Client: A phenylalanine on a helix, flanked by polar side chains, marks the site on my target, a YezG family immunity protein from Pararhizobium. The binder is a nanobody.

Target sequence: MATLDSPAEIYNHVFDALLMLPEGDWLEIHLHADVDDGSVGLTADYRTNTDSTENLDVRKLDHSVSKAIRDLRRIMAGSTGKEWTKAHFLLKRSGEYSVHFD

Starting nanobody: QVQLQESGGGLVQAGGSLRLSCAASGHTDILQVFGWFRQAPGKEREFVGAIITSDGSTSYADSVKDRFTISRDNAKNTVYLEMNNLKPEDTAVYYCAAFFLLGGDVTRASNYNYWGQGTQVTVSS

Predicted structure:
């Protein structure tokens, strides 16, 4: 569990943890985070090539994922001055990814 | 999970050649980059070369360019490092590594999610 000092390192850590959750074929993995002063709420799902959506059990994620997301919020607040409350992590099987904040 | 296992290391005379193999198993279809790194005693781990899985393009550290070649056997999920004209300075533990995010700097070890155990290469004079 290395210290994560940059957004890129945090993205890598979060996506690596998510890759361990699906038990079948997947095309996209989605993680939704709701962050406030005292908590991080997570939900996750994945999409298949048959256009189905399957929920993922985020309780199986290592506790370091929530810490990484809180660290990301802190780092971004320090550099941009803005504190988001929602994040959406998207990973495609192709290796393309995105992270959006609200 | 992805597991990587190196093989083919050993003792070789200066000027000789050696071929290392890296066998990947598990969820290997997500991997976008395979890289080779090495670490000599008392030194930091350094980049040797990498291959992009989608188009087979390769890149190499200046110190090994024109002597080392990376290739991939897609059918066996195996990556090779062919090392020619070996020098005592090439003595190190060689590591295979891989990562899955597009757009990452292939020379940066921190981008690599999965690592093998390493295989020793010793070049004697």
């Amino acid at each position: 569990m290395a210290t994560l000092d940059s957004p890129a390192e945090i993205y890598n850590h979060v996506f690596d943890a998510l890759l361990m959750l699906p038990e079948g074929d997947w095309l996209e993995i989605h993680l939704h985070a709701d962050v406030d002063d005292g908590s991080v709420g997570l939900t996750a799902d994945y999409r298949t090539n048959t256009d189905s959506t399957e929920n993922l059990d985020v309780r199986k994620l290592d506790h370091s994922v929530s810490k990484a997301i809180r660290d990301l919020r802190r780092i971004m607040a320090g550099s941009t001055g803005k504190e988001w409350t929602k994040a959406h992590f998207l990973l495609k099987r192709s290796g393309e990814y995105s992270v959006h904040f609200d | 999970q992805v597991q990587l296992q190196e093989s083919g290391g050993g003792l070789v005379q200066a000027g000789g050649s050696l071929r290392l193999s890296c066998a990947a198993s598990g969820h290997t279809d997500i991997l976008q980059v395979f890289g080779w790194f090495r670490q000599a005693p008392g030194k930091e781990r350094e980049f040797v070369g990498a291959i992009i899985t989608s188009d087979g393009s390769t890149s190499y550290a200046d110190s090994v360019k024109d002597r080392f070649t990376i290739s991939r056997d897609n059918a066996k999920n195996t990556v090779y490092l062919e090392m020619n004209n070996l020098k005592p300075e090439d003595t190190a533990v060689y590591y295979c590594a891989a990562f899955f995010l597009l757009g990452g700097d292939v020379t940066r070890a921190s981008n690599y999610n999965y690592w093998g155990q390493g295989t020793q290469v010793t070049v004697s004079s």

How do they meet?

Consultant: Every structure here is predicted, and effects on binding are computed from those models, not measured. Numbering runs sequentially along each chain. The binder's CDR3 lays F100 and L101 against that phenylalanine, target F15, and hydrogen-bonds to target N12, D16 and G95. CDR1 reaches the target loop at R93 and S94. Each step changes the best binder so far, called the reference.

Client: Take F100R/N111S. Binder F100 rests against target F15, D16, L19 and L91, while the backbone of binder N111 hydrogen-bonds to target N12. Is binding enhanced?

Consultant: No, it is predicted to be greatly diminished, and no reliable complex emerges. A charged arginine probably suits this largely hydrophobic patch poorly, though its effect is not isolated.

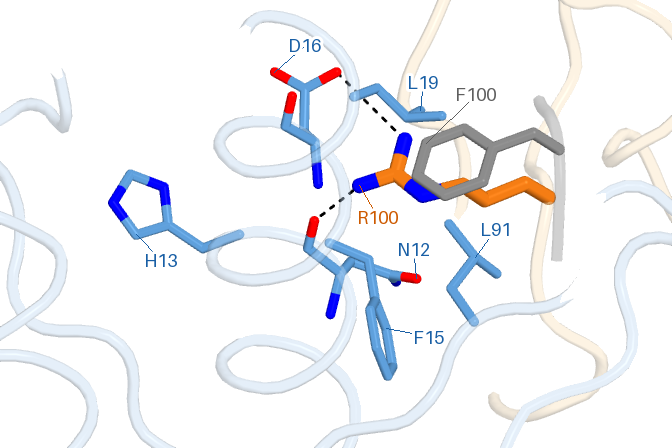
F100R near target F15, D16, L19 and L91, with the old side chain gray, the new one orange and target residues blue. Throughout, dashed lines are the polar contacts of just the one model drawn; the description keeps to bonds found in a majority of the models.

Client: In S54R/N111T, binder S54 has no stable partner, and N111 has that backbone bond to target N12. Does the pair help, hurt, or do neither?

Consultant: It helps in the prediction and becomes the reference. Binder R54 finds no lasting contact either, and T111 only grazes target N12, so the contacts leave the gain unexplained.

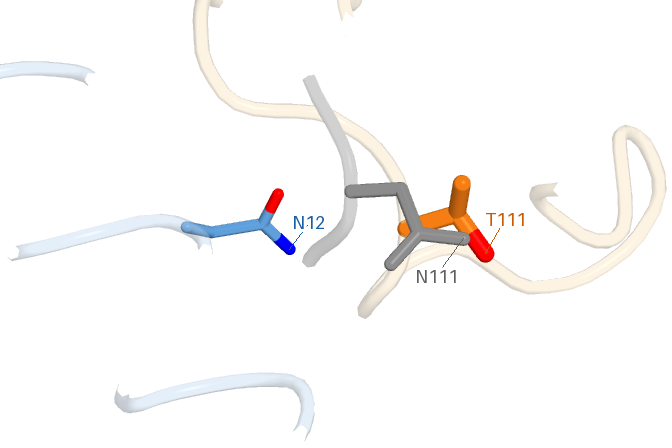
N111T beside target N12.

Client: Characterise the outcome of Q32R/L102F/R108T/S110E. Binder Q32 and L102 lie along target S94 and G95 and hydrogen-bond to the backbone there. Binder R108 has no steady partner, and S110 brushes target N12.

Consultant: Severely impaired binding is predicted, with no dependable placement. Larger side chains may crowd the target strand, but any of the four changes could contribute.

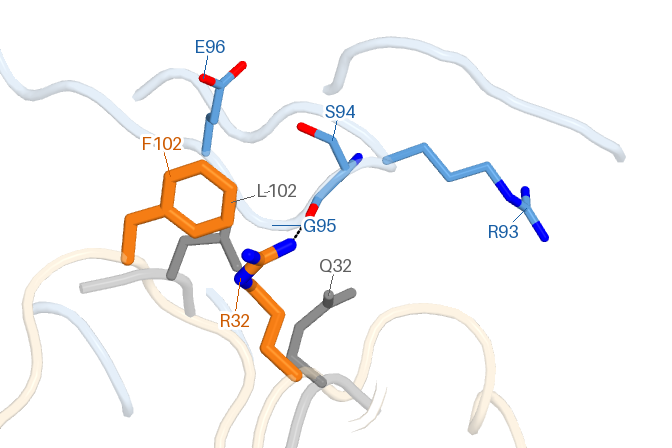
L102F and Q32R by target R93, S94, G95 and E96.

Client: Should L101F/L102E/G103D/T111N bind worse than the reference? Binder L101 contacts target N12, F15 and Y97, and binder L102 follows the target strand. Binder G103 holds nothing, while T111 grazes target N12.

Consultant: Yes, it is expected to bind far worse, and its position becomes uncertain. Adding acids near target E96 while enlarging a packed leucine could spoil both charge balance and fit.

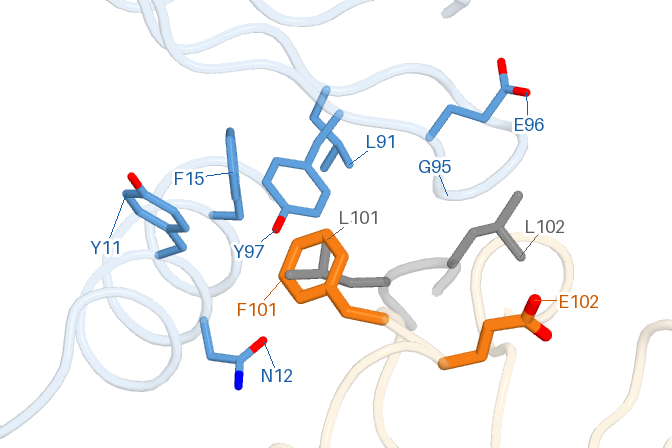
L101F and L102E among target F15, G95, E96 and Y97.

Client: How does L101H/L102F affect recognition? These are the same leucines, the first on target F15 and Y97, the second along target S94 to E96.

Consultant: Predicted recognition suffers badly, without a convincing complex. Since nothing else changes, at least one leucine matters. Flat, rigid rings may fit poorly where branched aliphatic side chains sit.

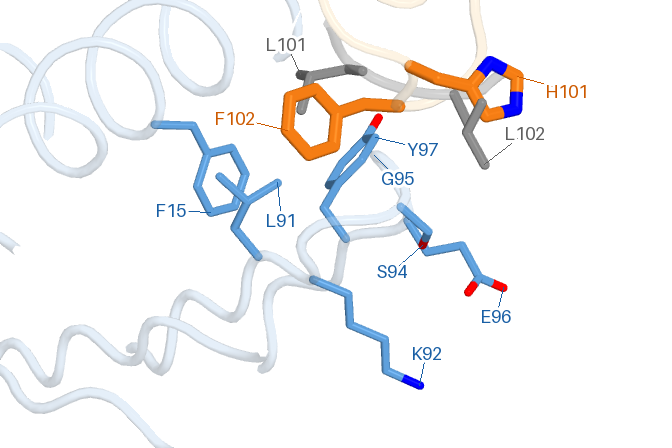
L102F and L101H, laid onto the earlier design's pose, near target F15, L91, G95 and Y97.

Client: Is binding enhanced by D29S/Q32E/L102F/T111N? Binder D29 forms a salt bridge with target R93. Binder Q32 and L102 bond to the target backbone at S94 and G95, and binder T111 skims target N12.

Consultant: No, computed binding is sharply diminished, and no arrangement is trustworthy. L102F recurs in these losses, which makes it a suspect, although removing the salt bridge may also count.

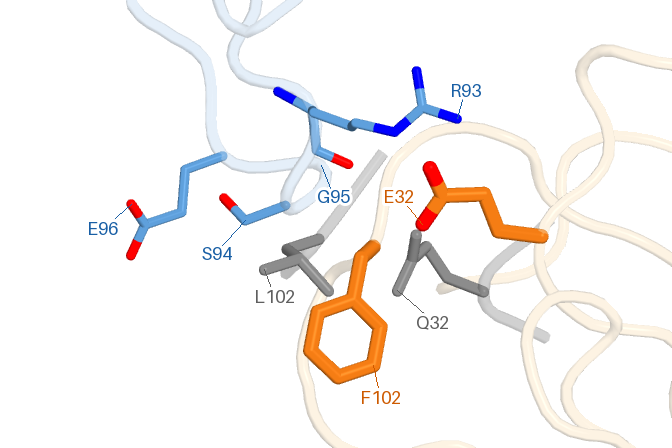
L102F and Q32E alongside target R93 to E96.

Client: Rate F100N/T111S. Binder F100 covers target F15, D16 and L19, while binder T111 just reaches target N12.

Consultant: It hurts heavily in the model, which cannot settle the nanobody on the site. A small polar amide presumably cannot replace the ring's hydrophobic surface.

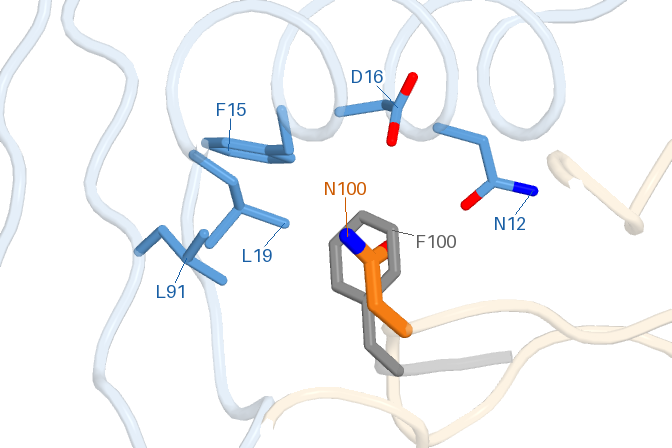
F100N facing target F15, D16 and L19.

Client: Characterise L101V/L102E/S110Y/Y114W. The leucines contact target F15 and the neighbouring strand, binder S110 brushes target N12, and binder Y114 hydrogen-bonds to target D16.

Consultant: Predicted binding is greatly impaired, leaving no credible contacts to inspect. Valine has less reach, glutamate adds charge, and tryptophan lacks tyrosine's hydroxyl. Each is a plausible cost.

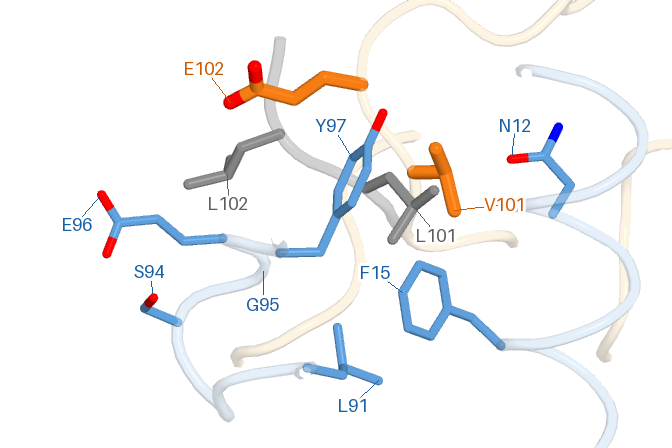
L101V and L102E near target F15, G95, E96 and Y97.

Client: Should H27M/G104N/T111S/N113R bind worse? Binder H27 grazes target M20, binder G104 has no regular contact, and binder T111 and N113 only skim target N12.

Consultant: No, it is predicted to bind better, and it becomes the reference. Binder R113 lies along target N12, H13 and D16, hydrogen-bonding to the histidine and forming a salt bridge with the aspartate. Binder N104 bonds to target Y97, and the backbones of binder S110 and S111 bond to target N12. Binder M27 lightly touches target L19 and M20. The richer polar network probably explains the gain, but the credit belongs to the set.

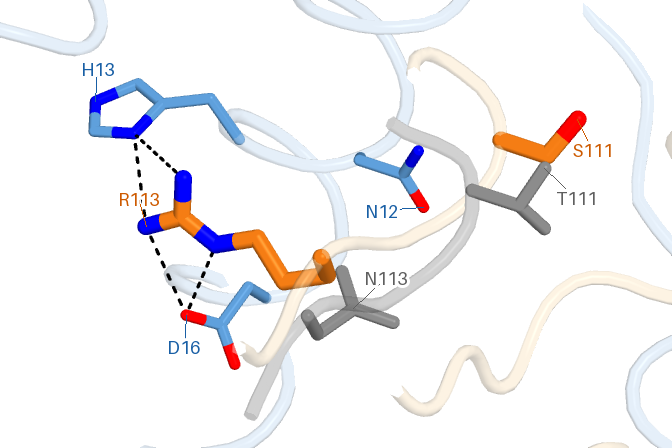
N113R and T111S with target N12, H13 and D16.

Client: What does F100V/Y114F do to recognition? Binder F100 sits on target F15, D16 and L19, and binder Y114 hydrogen-bonds to that aspartate.

Consultant: Modelled recognition suffers greatly. Binder V100 reaches only target L19, while binder F114, lacking the hydroxyl, holds nothing steadily. Lost packing and lost hydrogen bonding probably add up.

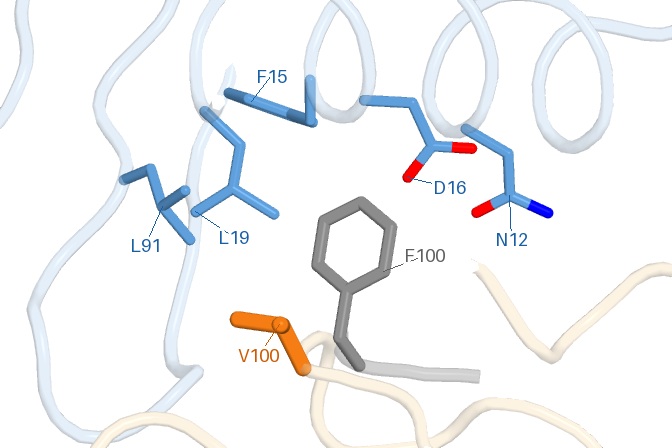
F100V near target F15, D16 and L19.

Client: Is binding enhanced by S110G/Y112K? Binder S110 touches target E9 and bonds through its backbone to target N12, which binder Y112 brushes.

Consultant: No, it is predicted to fall steeply, with no well-defined complex. Such modest contacts hardly explain that. Perhaps the tyrosine supports the shape of CDR3.

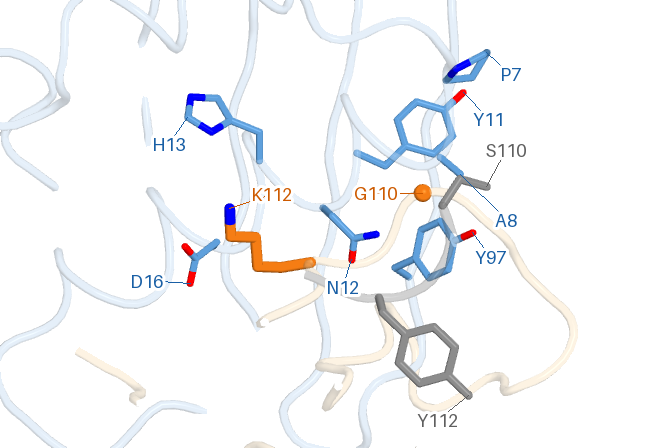
S110G and Y112K, laid onto the earlier design's pose, near target A8, Y11 and N12.

Client: Rate D29E/S110G: helps, hurts, or neutral? Binder D29 pairs with target R93, and binder S110 contacts target E9 and N12.

Consultant: Neutral, by prediction, so the reference stays. Binder E29 keeps the salt bridge. Binder G110 loses the contact with target E9 but retains the backbone bond, which needs no side chain.

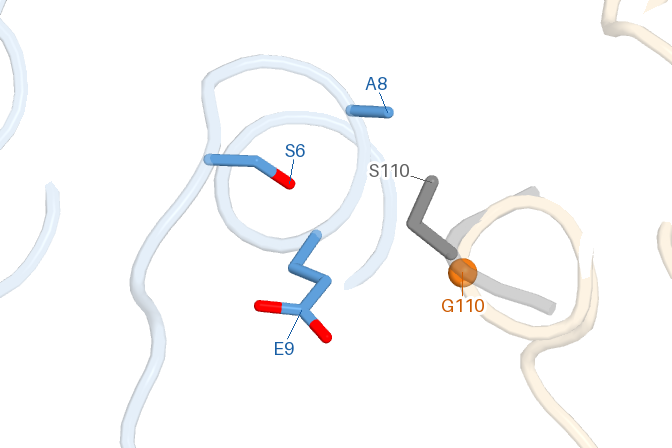
S110G beside target S6, A8 and E9.

Client: Characterise F100Y/Y114R. Both original residues contact target D16, and the phenylalanine also covers target F15 and L19.

Consultant: Strongly impaired binding is predicted. Yet binder Y100 still meets target F15 and L19 and hydrogen-bonds to target D16, with which binder R114 forms a salt bridge. Losses elsewhere, including the bond from binder N104 to target Y97, may outweigh these attractive contacts.

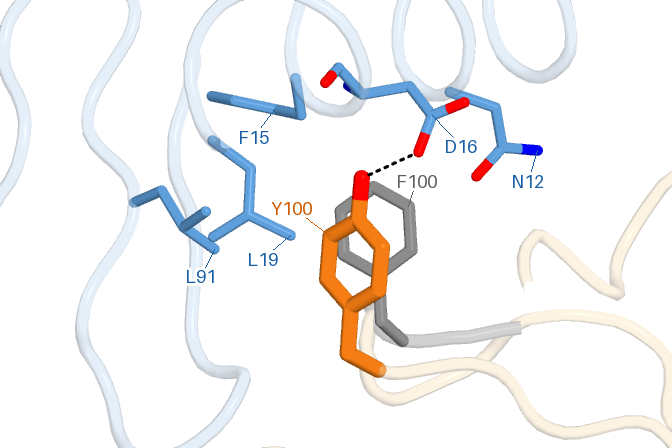
F100Y among target F15, D16, L19 and L91.

Client: Should F100I/S111D bind worse than the reference? Binder F100 occupies that same patch, and the backbone of S111 bonds to target N12.

Consultant: Yes, far worse in the prediction. Binder I100 keeps target F15 and L19 but misses D16. Binder D111 merely skims target A8, E9 and N12, and several hydrogen bonds disappear. Losing the ring and placing an acid near target E9 could both contribute.

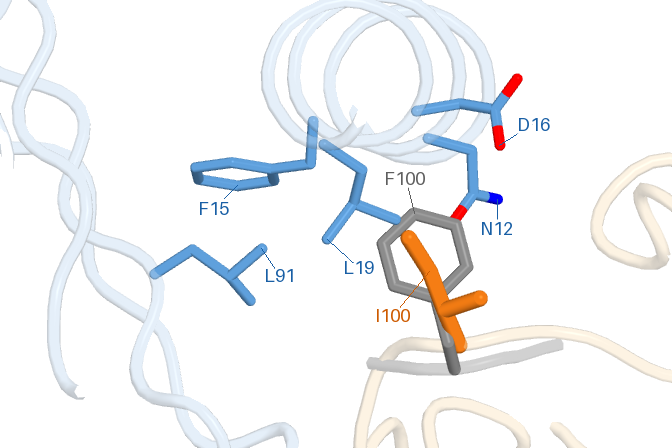
F100I against target F15, D16 and L19.

Client: How does recognition respond to L102F/N104R/S110G/R113N? In that order, the original residues bond to target G95, Y97, N12, and the H13 and D16 pair.

Consultant: Predicted recognition suffers severely, and the nanobody shifts. Binder F102 touches target G95 without the backbone bond, and binder G110 loses contact. Binder R104 and N113 both engage target D16, while binder F100 leaves target F15. New polar bonds apparently cannot make up for the displaced core.

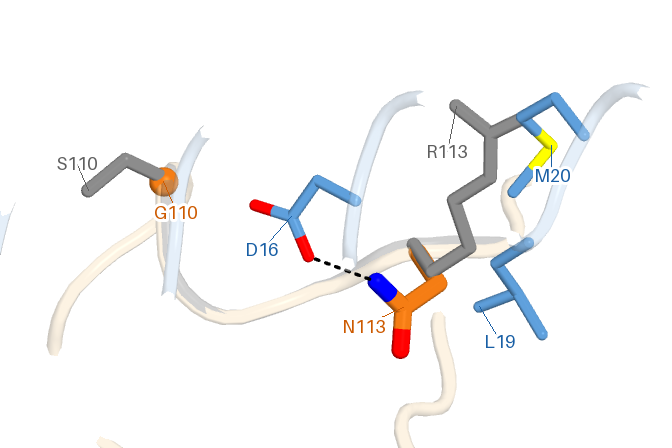
R113N and S110G near target D16, L19 and M20, with the old binder laid onto the new pose.

Client: Is binding enhanced by just S110G/R113N? Binder S110 contacts target E9 and N12, and binder R113 spans target N12, H13 and D16.

Consultant: No, predicted binding is diminished. Both new residues bond to target N12, but the arginine's links to target H13 and D16 are gone. Because S110G is tolerated alongside D29E, losing the arginine is the likelier cause.

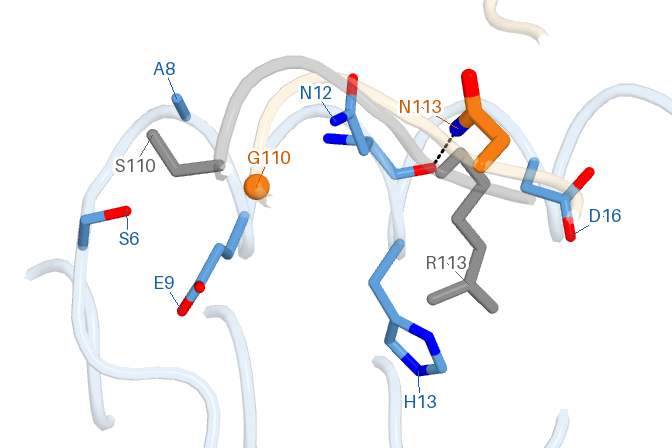
R113N and S110G along target E9, N12, H13 and D16.

Client: Rate L101D/R113S. Binder L101 nestles among target Y11, N12, F15 and Y97, while binder R113 holds target H13 and D16.

Consultant: It hurts badly in the prediction, and no reliable binding position remains. Burying a carboxylate among aromatic rings is probably costly, and serine cannot supply the arginine's salt bridge.

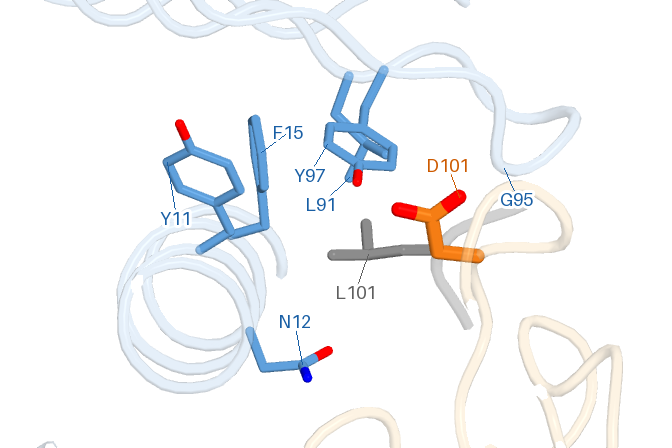
L101D, laid onto the earlier design's pose, among target Y11, N12, F15 and Y97.

Client: Characterise Q32I/S110E. Binder Q32 hydrogen-bonds to the backbone of target S94, and binder S110 contacts target E9 and N12.

Consultant: Improved binding is predicted, making this the reference. Binder I32 only brushes target S94, while binder E110 keeps the serine's contacts. With a hydrogen bond lost and an acid added beside target E9, the contacts offer no clear reason.

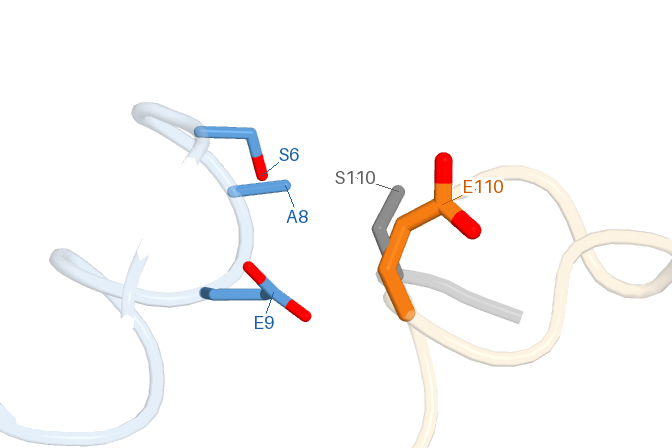
S110E next to target S6, A8 and E9.

Client: Should I52D/R108A bind worse? Neither binder I52, in CDR2, nor R108, in CDR3, touches the target consistently.

Consultant: Yes, it is expected to bind far worse. The replacements make no steady contact either, but binder F100 moves from target F15 and D16 toward L91, R93 and S94, and binder N104 releases target Y97. One or both original residues may help position the binding loops.

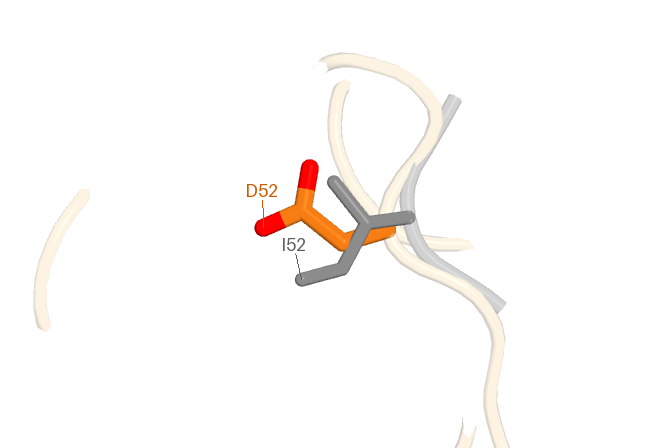
I52D, with no target residue close enough to be drawn.

Client: Which design comes out best overall?

Consultant: The one completed by Q32I/S110E, which is predicted to bind far better than the start and has a confidently modelled interface. Altogether it carries H27M/Q32I/S54R/G104N/S110E/N111S/N113R.

Final sequence: QVQLQESGGGLVQAGGSLRLSCAASGMTDILIVFGWFRQAPGKEREFVGAIITRDGSTSYADSVKDRFTISRDNAKNTVYLEMNNLKPEDTAVYYCAAFFLLGNDVTRAESYRYWGQGTQVTVSS

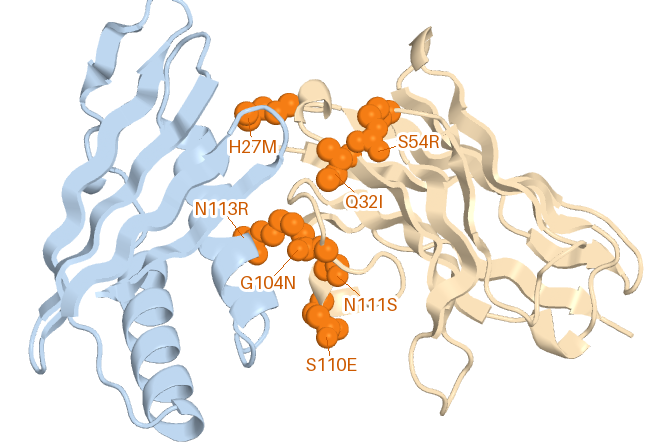
The whole final complex, target pale blue and binder pale orange, with side chains that differ from the start as orange spheres.

Client: So what does this target want from a binder?

Consultant: The predictions favor a hydrophobic CDR3 core: phenylalanine at binder position 100 over target F15 and L19, leucine at 101 among target Y11, F15 and Y97, and leucine at 102, its backbone paired with target G95. Around that core they favor polar partners: arginine at binder 113 for target H13 and D16, tyrosine at 114 for target D16, asparagine at 104 for target Y97, and backbone bonds from 110 and 111 to target N12. Binder position 110 accepts several side chains.

They disfavor designs that put charged, polar or differently shaped residues in the core, remove binder R113, or disturb possible loop supports such as binder I52, R108 and Y112. Since the changes come in groups, these preferences for individual positions remain inferences.